Q: The target is a DUF3791 domain-containing protein from uncultured Duncaniella sp., and the binder is a nanobody.

Target sequence: MKEEIDPHTGEKWIELSKEEIKMGFLALCVEALAEIEGCDYTDMFNRMEAADITEGYILKHYEPIHTQSWENVIKELKELLAKRESK

Starting nanobody, numbered sequentially along the chain: DVQLVESGGGLVQPGGSLRLSCAASESTLSTYMVAWYRQGPGEQRELVAVIGTRGYTHYADSVKGRFTISRDNAKNMVYLLMSNLRPEDTAVYYCNRGVTGPWGQGTQVTVSS

A model of the two together, with the target as the first chain:
Amino acid sequence: MKEEIDPHTGEKWIELSKEEIKMGFLALCVEALAEIEGCDYTDMFNRMEAADITEGYILKHYEPIHTQSWENVIKELKELLAKRESK
Amino acid sequence: DVQLVESGGGLVQPGGSLRLSCAASESTLSTYMVAWYRQGPGEQRELVAVIGTRGYTHYADSVKGRFTISRDNAKNMVYLLMSNLRPEDTAVYYCNRGVTGPWGQGTQVTVSS
């Protein structure tokens, strides 16, 4: 057996829960939009939360969203953010 | 000018493994998301994997469980470890820094018996 298993974590190779996988995807979406919008991660997260894009869109629709092309996902999120912040 | 250079491609038998590398000249990768894409003959480019600056990763369903994206910020490198390769993984593989670029020249991976 290779010694790549980290014995001091005790973690049985991580079987991330569905929720942890979704949260990781959400974090990547926030990071991508932060780069596009030219603001830091926390500012982008707060803007997306205020626009109900995190739970109300990304997590709610995770299954169809995560299989789309990354470019299309980011484009749609940018458009949605602009739409919801224009109110 | 930042240039990205992919390496590690080659000819491999089905079930084999390869590790691709992405290096950047005159710039750091550590403060950017990095993604691997691939494009087969006559096909559209598709996302393979992405790694964020905070360590989160995401994979296309077609490669989950077989491919691993990683980064080594001390060496300014991003890697794609490909295991259990299949003929449909045959493509030119590109790394991309950030959301809008730049792109590398690509490295050819061919999976054939």

Both the structures and the verdicts here are computed: each effect is read from how a structure prediction model scores the interface, and no experiment backs it up. With the starting design as the baseline, what do M33V in CDR1 and Y56I and T57V in CDR2 do together?

A: The variant scores far below the baseline, which stays unchanged. In the baseline, M33 packs against the target's L28, E31, A32 and W70, Y56 covers G24, A27 and L28, and T57 only grazes L28. With all three mutations, the model can't place the binder with confidence. Valine is shorter than methionine, so it may fill the space at 33 poorly, but the three effects can't be separated.

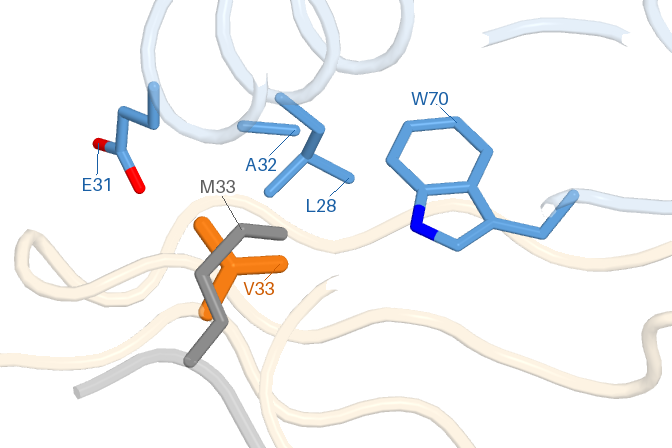
Close-up of M33V near the target's L28, E31, A32 and W70, with the old side chain gray, the new one orange and the target's residues blue. In every panel, a dashed line is a polar contact in that particular model; the description keeps to bonds found in a majority of the models.

Q: What if position 33 gets a large aromatic instead, M33Y, alongside T53H in CDR2?

A: This pair is predicted to diminish binding severely, so the baseline holds. T53 starts with two hydrogen bonds to the target's E31, one from its backbone and one from its side chain, and it also packs there. M33 sits among L28, E31, A32 and W70. Neither new residue has a reliable modelled contact. Both are bulkier than what they replace, and crowding is a plausible cause, though the pair doesn't show which one matters more.

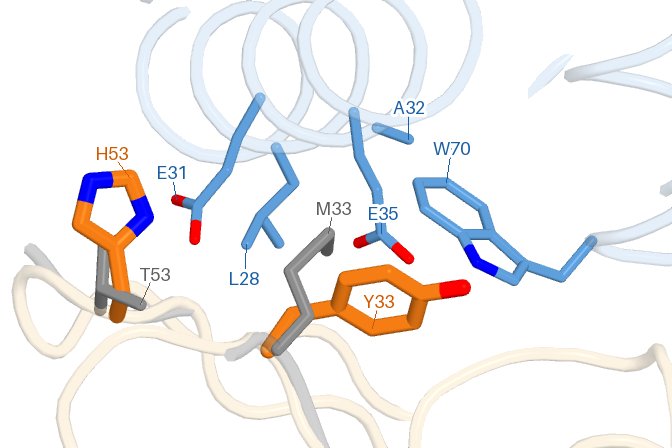
Close-up of M33Y and T53H, laid onto the earlier design's pose, with the target's L28, E31, A32, E35 and W70.

Q: And a small polar residue at 33? Take M33T with T31K, also in CDR1, and R54L in CDR2.

A: The modelled interface deteriorates drastically, and none of the three is kept. T31 has no steady contact to lose, whereas M33 has its four-residue patch and R54 lies against the target's Y41. The variant gives no dependable binding pose. Threonine reaches less far than methionine, which may leave the patch underfilled, but the lysine and leucine could contribute too.

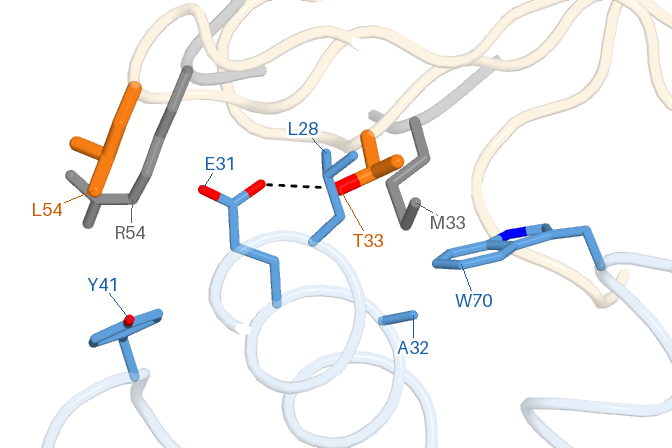
Close-up of M33T and R54L with the target's L28, E31, A32, Y41 and W70.

Q: Moving to the other side of the interface, what about H58T in CDR2 with V99G in CDR3?

A: The variant is predicted to destabilize the complex strongly, leaving the baseline in place. H58 packs against the target's F25 and H66. V99 packs against A32, E35 and I36, and its backbone hydrogen-bonds to E35. After the change the model settles on no trustworthy arrangement. Glycine has no side chain to pack with and threonine has no aromatic ring, so both sites probably lose contact surface; their shares remain unknown.

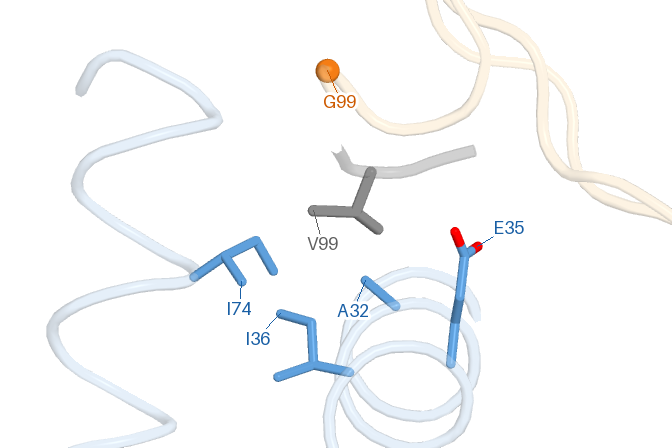
Close-up of V99G, laid onto the earlier design's pose, with the target's A32, E35, I36 and I74.

Q: How does the baseline take Y32R in CDR1 together with T53P and Y56S in CDR2?

A: Badly: this variant scores far lower, and the baseline carries on without it. Y32 only brushes the target's E35, but T53 holds E31 through two hydrogen bonds, and Y56 packs on G24, A27 and L28. No confident placement survives to show what replaces them. Proline lacks threonine's hydroxyl and a backbone N–H, so the link to E31 is a likely casualty. The result still belongs to all three mutations.

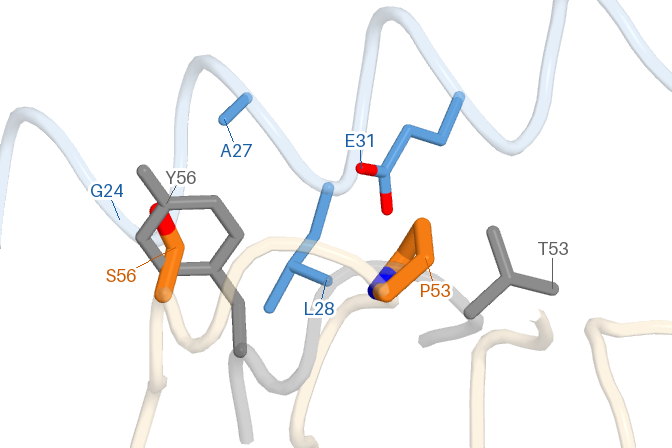
Close-up of Y56S and T53P with the target's G24, A27, L28 and E31.

Q: Then consider position 56 by itself: Y56Q on the same baseline.

A: Even alone, this mutation is predicted to diminish binding greatly, and Y56 remains. The tyrosine packs on the target's G24, A27 and L28; with glutamine, the model finds no pose it can rely on. Glutamine trades an aromatic ring for a flexible polar chain beside mostly nonpolar neighbours, which may suit them poorly in this baseline.

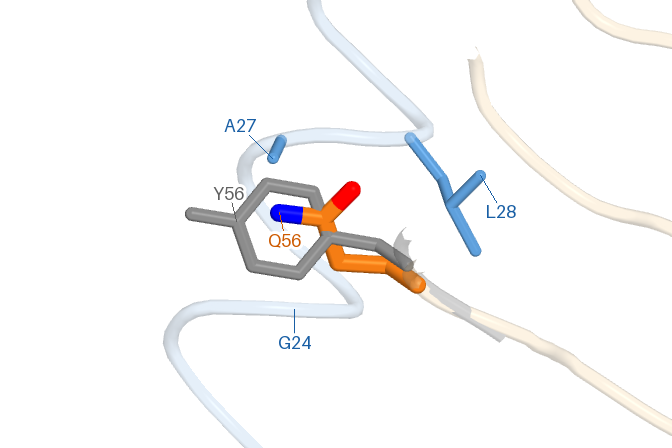
Close-up of Y56Q with the target's G24, A27 and L28.

Q: What about Y32M and M33Q in CDR1 with V50I in CDR2?

A: The modelled interface improves, and all three mutations enter the baseline. Q33's side chain hydrogen-bonds to the target's E31 and W70 and to the backbone of L28, where M33 only packed. I50 packs on W70 as well as L28, while M32 makes no steady contact. Elsewhere, R97 gains a salt bridge with E35 and V99 reaches W70, though V99 loses A32 and its backbone bond to E35, and Y37 loses its bond to E71. Glutamine's polar amide probably suits the mixed surface at 33, but the gain is shared among three mutations.

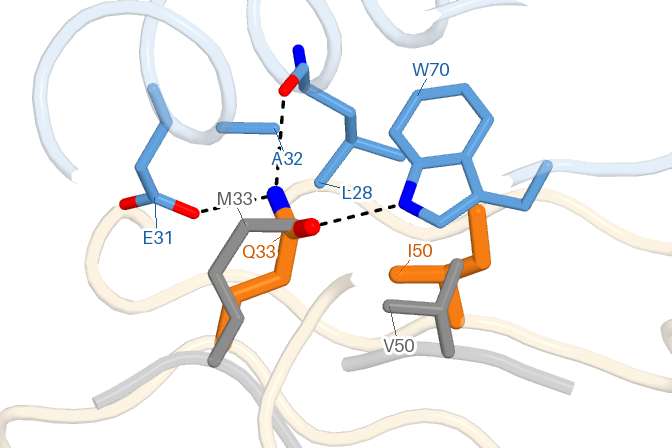
Close-up of M33Q and V50I with the target's L28, E31, A32 and W70.

Q: On this new baseline, what happens with three larger side chains in CDR2: G52L, T53Y and H58F?

A: The variant scores far below it, and nothing is carried forward. G52 lies close to the target's L28 and E31 with no side chain in the way, T53 bonds to E31, and H58 packs on F25 and H66. The model now offers no credible pose. Leucine may crowd the space beside G52, and tyrosine may do the same at 53, but the three can't be told apart.

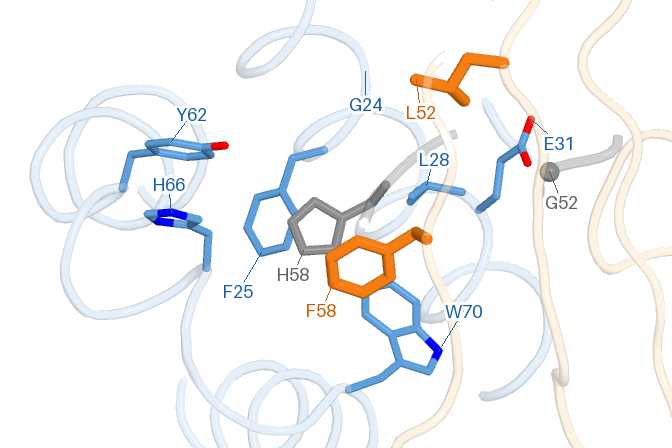
Close-up of H58F and G52L with the target's G24, F25, L28, E31, Y62, H66 and W70.

Q: Does methionine fare differently at 52? The variant is G52M with Y56H.

A: It is again predicted to destabilize the complex by a wide margin, so G52 and Y56 both stay. Before the change, G52 skims L28 and E31 of the target, and Y56 packs on G24, A27 and L28. Afterwards neither position has a contact the model supports. Methionine's bulk beside the target is one suspect; the histidine may add to the harm.

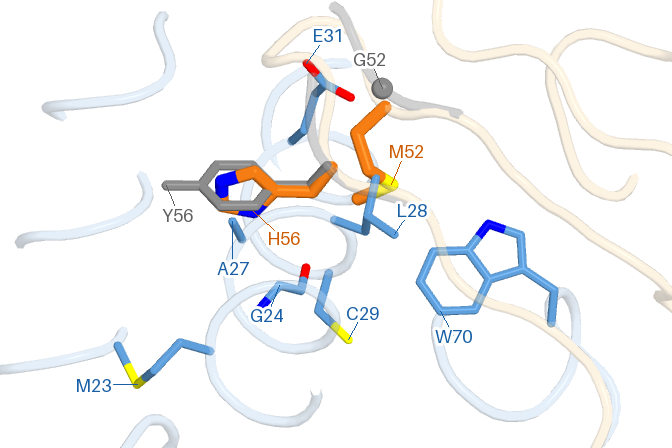
Close-up of Y56H and G52M, laid onto the earlier design's pose, with the target's M23, G24, A27, L28, C29, E31 and W70.

Q: What if 33 and 50 return to their starting residues, Q33M and I50V, with T100L added in CDR3?

A: Predicted binding drops sharply, and the baseline keeps Q33, I50 and T100. Q33's hydrogen bonds to E31, W70 and the backbone of L28 on the target are no longer modelled with confidence, nor is I50's packing on L28 and W70. Methionine's side chain can't replace glutamine's amide bonds, which may be part of the loss. T100 had no steady contact, yet T100L can't be cleared of blame.

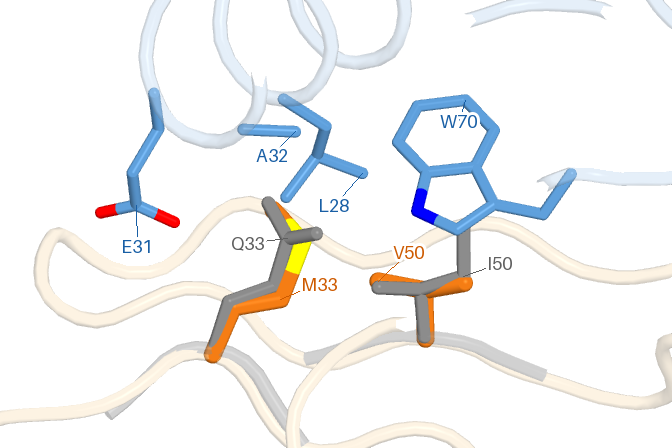
Close-up of Q33M and I50V, laid onto the earlier design's pose, with the target's L28, E31, A32 and W70.

Q: In CDR3, how do R97K and G98I do as a pair?

A: They score below the baseline, though without a collapse of the pose, and are not kept. R97 has a salt bridge with the target's E35; K97 only skims that residue. I98 does pack on A32 and W70, where G98 merely touched W70, and R54's backbone gains a bond to E31. But V99 gives up W70 and I74 while picking up E35. The weakened charge pairing at E35 may outweigh the added greasy contact.

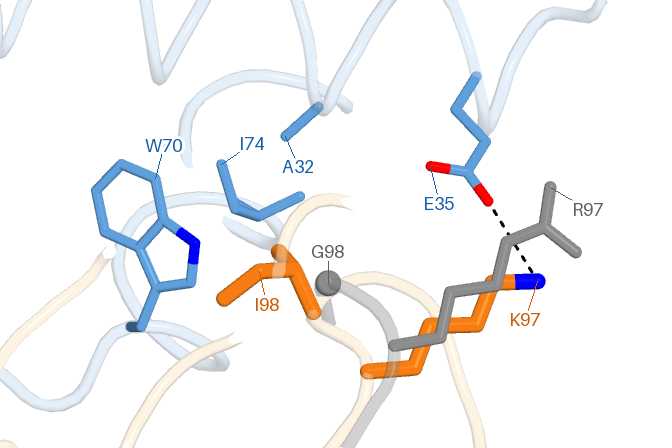
Close-up of G98I and R97K with the target's A32, E35, W70 and I74.

Q: And R54L and Y56W in CDR2 with G98P in CDR3?

A: The modelled interface deteriorates, so the baseline is untouched. R54 has a salt bridge with the target's E31 and packs on Y41, whereas L54 scarcely meets E31. W56 covers the same G24, A27 and L28 as the tyrosine, and P98 packs on W70. Meanwhile V99 loses W70, and framework residue D61 loses its bond to H66. Leucine has no charge to pair with E31, a reasonable partial explanation for a three-way change.

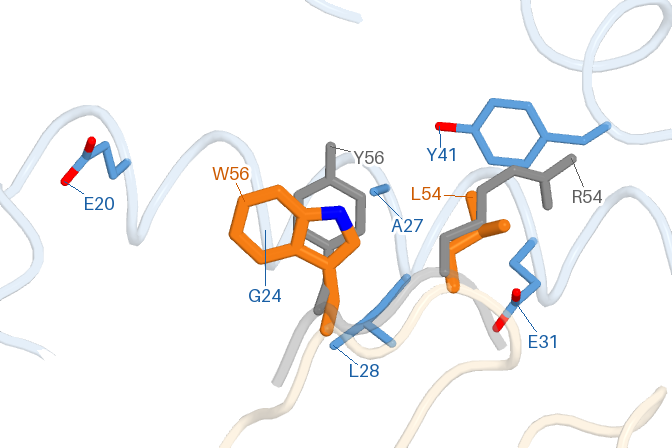
Close-up of Y56W and R54L with the target's E20, G24, A27, L28, E31 and Y41.

Q: What does the largest side chain do at 98, with G98W alone?

A: It is predicted to diminish binding, and G98 stays. That comes despite many new contacts: W98 packs on the target's A32, I36, W70 and I74 and hydrogen-bonds to E35, where glycine barely met W70. The whole pose shifts, however. R54 gains contact with E31, while T53 loses its packing there and V99 loses W70 and I74. Tryptophan's bulk probably forces the rearrangement.

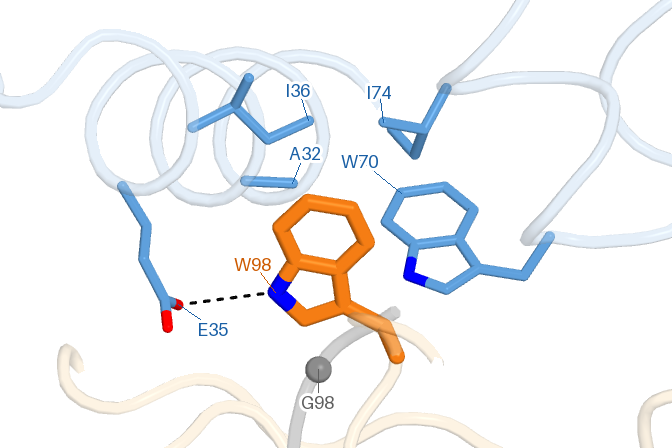
Close-up of G98W with the target's A32, E35, I36, W70 and I74.

Q: R97K can also be paired with a much smaller change, G98A. How does that combination score?

A: It scores above the baseline, and both mutations join it. K97 keeps the salt bridge with the target's E35, and A98 touches W70 as lightly as glycine did. Q33 now packs on L28 too, and V99 regains A32 while losing W70 and I74. The earlier pairing of R97K with isoleucine scored worse, so the small residue at 98 seems to let lysine hold E35. How much each mutation adds is not resolved.

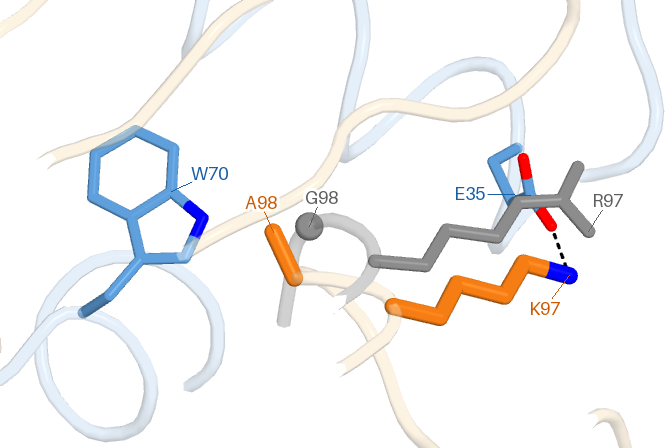
Close-up of R97K and G98A with the target's E35 and W70.

Q: What about three modest swaps on that baseline: T53S and R54L in CDR2, V99I in CDR3?

A: The score is essentially level, so the baseline stands. S53 keeps both hydrogen bonds to the target's E31, from backbone and side chain, but not the packing. L54 still packs on Y41. I99 holds A32 and I36 and trades E35 for I74. Serine shares threonine's hydroxyl, which fits the retained bonds; small effects could also be cancelling out.

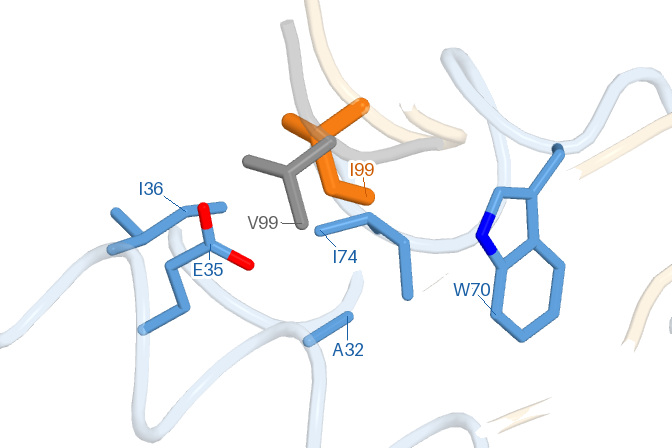
Close-up of V99I with the target's A32, E35, I36, W70 and I74.

Q: Position 52 has only been changed in company so far. What does G52F do alone?

A: On its own it costs the design heavily in predicted binding, and G52 remains. The glycine lies lightly against the target's L28 and E31; with phenylalanine, the model loses its grip on how the two proteins meet. A large ring probably doesn't fit where glycine leaves room.

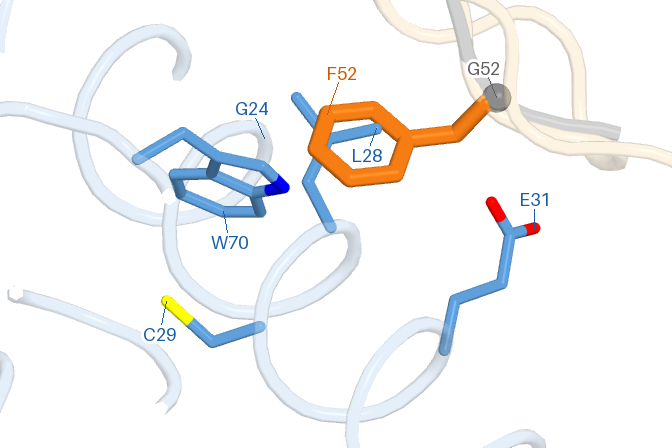
Close-up of G52F, laid onto the earlier design's pose, with the target's G24, L28, C29, E31 and W70.

Q: And Q33Y in CDR1 with I50G in CDR2?

A: This variant falls far below the baseline, which keeps both residues. Q33 bonds to E31, W70 and the backbone of L28 on the target and packs on L28 and W70; I50 packs on the same L28 and W70. None of this is reliably modelled afterwards. Glycine removes I50's hydrophobic side chain, a likely loss, while the tyrosine's share is unclear.

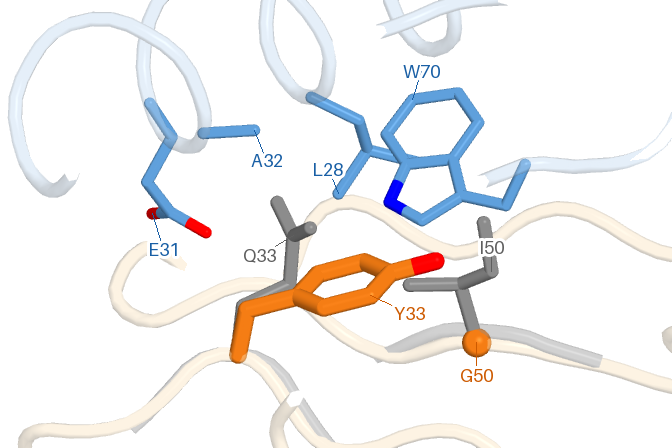
Close-up of Q33Y and I50G, laid onto the earlier design's pose, with the target's L28, E31, A32 and W70.

Q: Y56S appeared earlier with two other mutations. What does it do alone on the current baseline?

A: It is predicted to boost binding, and S56 is carried forward. Serine still packs on the target's G24 and L28 but gives up A27, which tyrosine also covered. Fewer contacts don't explain a better score, so the reason stays open. The earlier failure evidently doesn't make serine unacceptable here, though the surrounding residues have changed too.

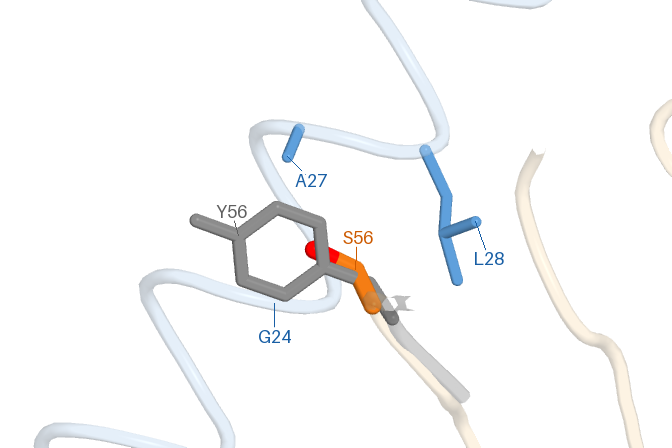
Close-up of Y56S with the target's G24, A27 and L28.

Q: T53P can be isolated the same way. How does it do on the baseline with S56?

A: It scores lower, and T53 is retained. The threonine's backbone and side chain each hydrogen-bond to the target's E31; P53 packs on E31 but makes neither bond. Since this is the only mutation, the lost hydrogen bonding is a likely reason.

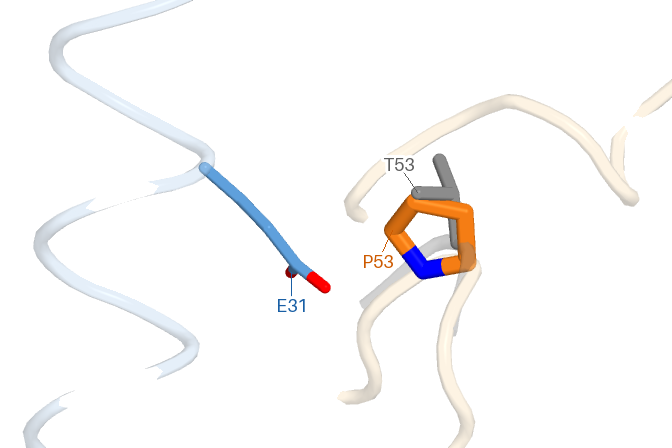
Close-up of T53P with the target's E31.

Q: Which design stands best at the end, and how does it differ from the start?

A: The best is the baseline with Y32M, M33Q, V50I, Y56S, R97K and G98A. It scores far above the starting design, though confidence in its modelled interface is only moderate.

Final sequence: DVQLVESGGGLVQPGGSLRLSCAASESTLSTMQVAWYRQGPGEQRELVAIIGTRGSTHYADSVKGRFTISRDNAKNMVYLLMSNLRPEDTAVYYCNKAVTGPWGQGTQVTVSS

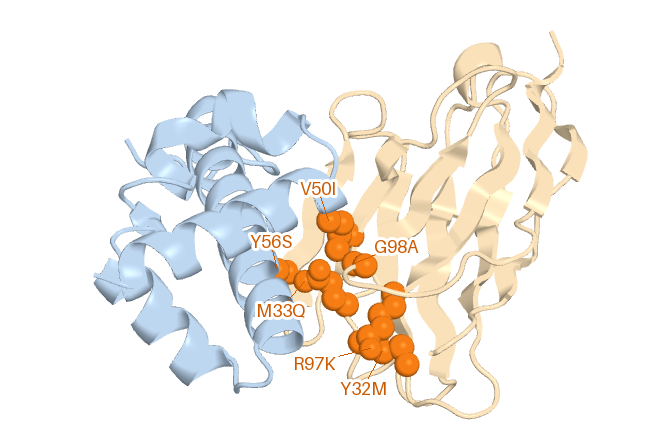
The whole final complex, with the target pale blue, the binder pale orange and the side chains that differ from the start shown as orange spheres.

Q: So what does this target seem to want from a binder?

A: The predictions favor a polar side chain at 33 that can hydrogen-bond around the target's L28, E31 and W70. Glutamine does this; valine, threonine and tyrosine all fail there, though always alongside other mutations. Beside it, position 50 favors a hydrophobic residue against L28 and W70, with isoleucine in the best design and glycine in a failed pair.

Position 52 favors glycine. Phenylalanine fails alone, and leucine and methionine fail in combinations, so bulk there is best avoided. At 53, a small hydroxyl residue suits E31: threonine is kept, serine holds both bonds in a variant that scores level, and proline is worse even alone.

Position 56 depends on context. Serine wins in the late baseline, while glutamine fails alone in the first one, so neither size nor polarity gives a simple rule. R54 touches E31 and Y41, but leucine there ranges from level to far worse in mixed variants, leaving its importance uncertain. H58 packs on F25 and H66, and its two replacements, threonine and phenylalanine, fail only in company.

In CDR3, a positive charge at 97 suits E35, provided its neighbour leaves it in place. Position 98 favors something small: alanine is in the best design, tryptophan is worse alone, and isoleucine and proline are worse in combinations. At 99, a branched hydrophobic residue fits beside A32 and I36, with valine kept and isoleucine about level in a mixed variant; glycine appears only in a failed pair. The broader caution is that extra contacts don't guarantee a better predicted interface, as tryptophan at 98 shows.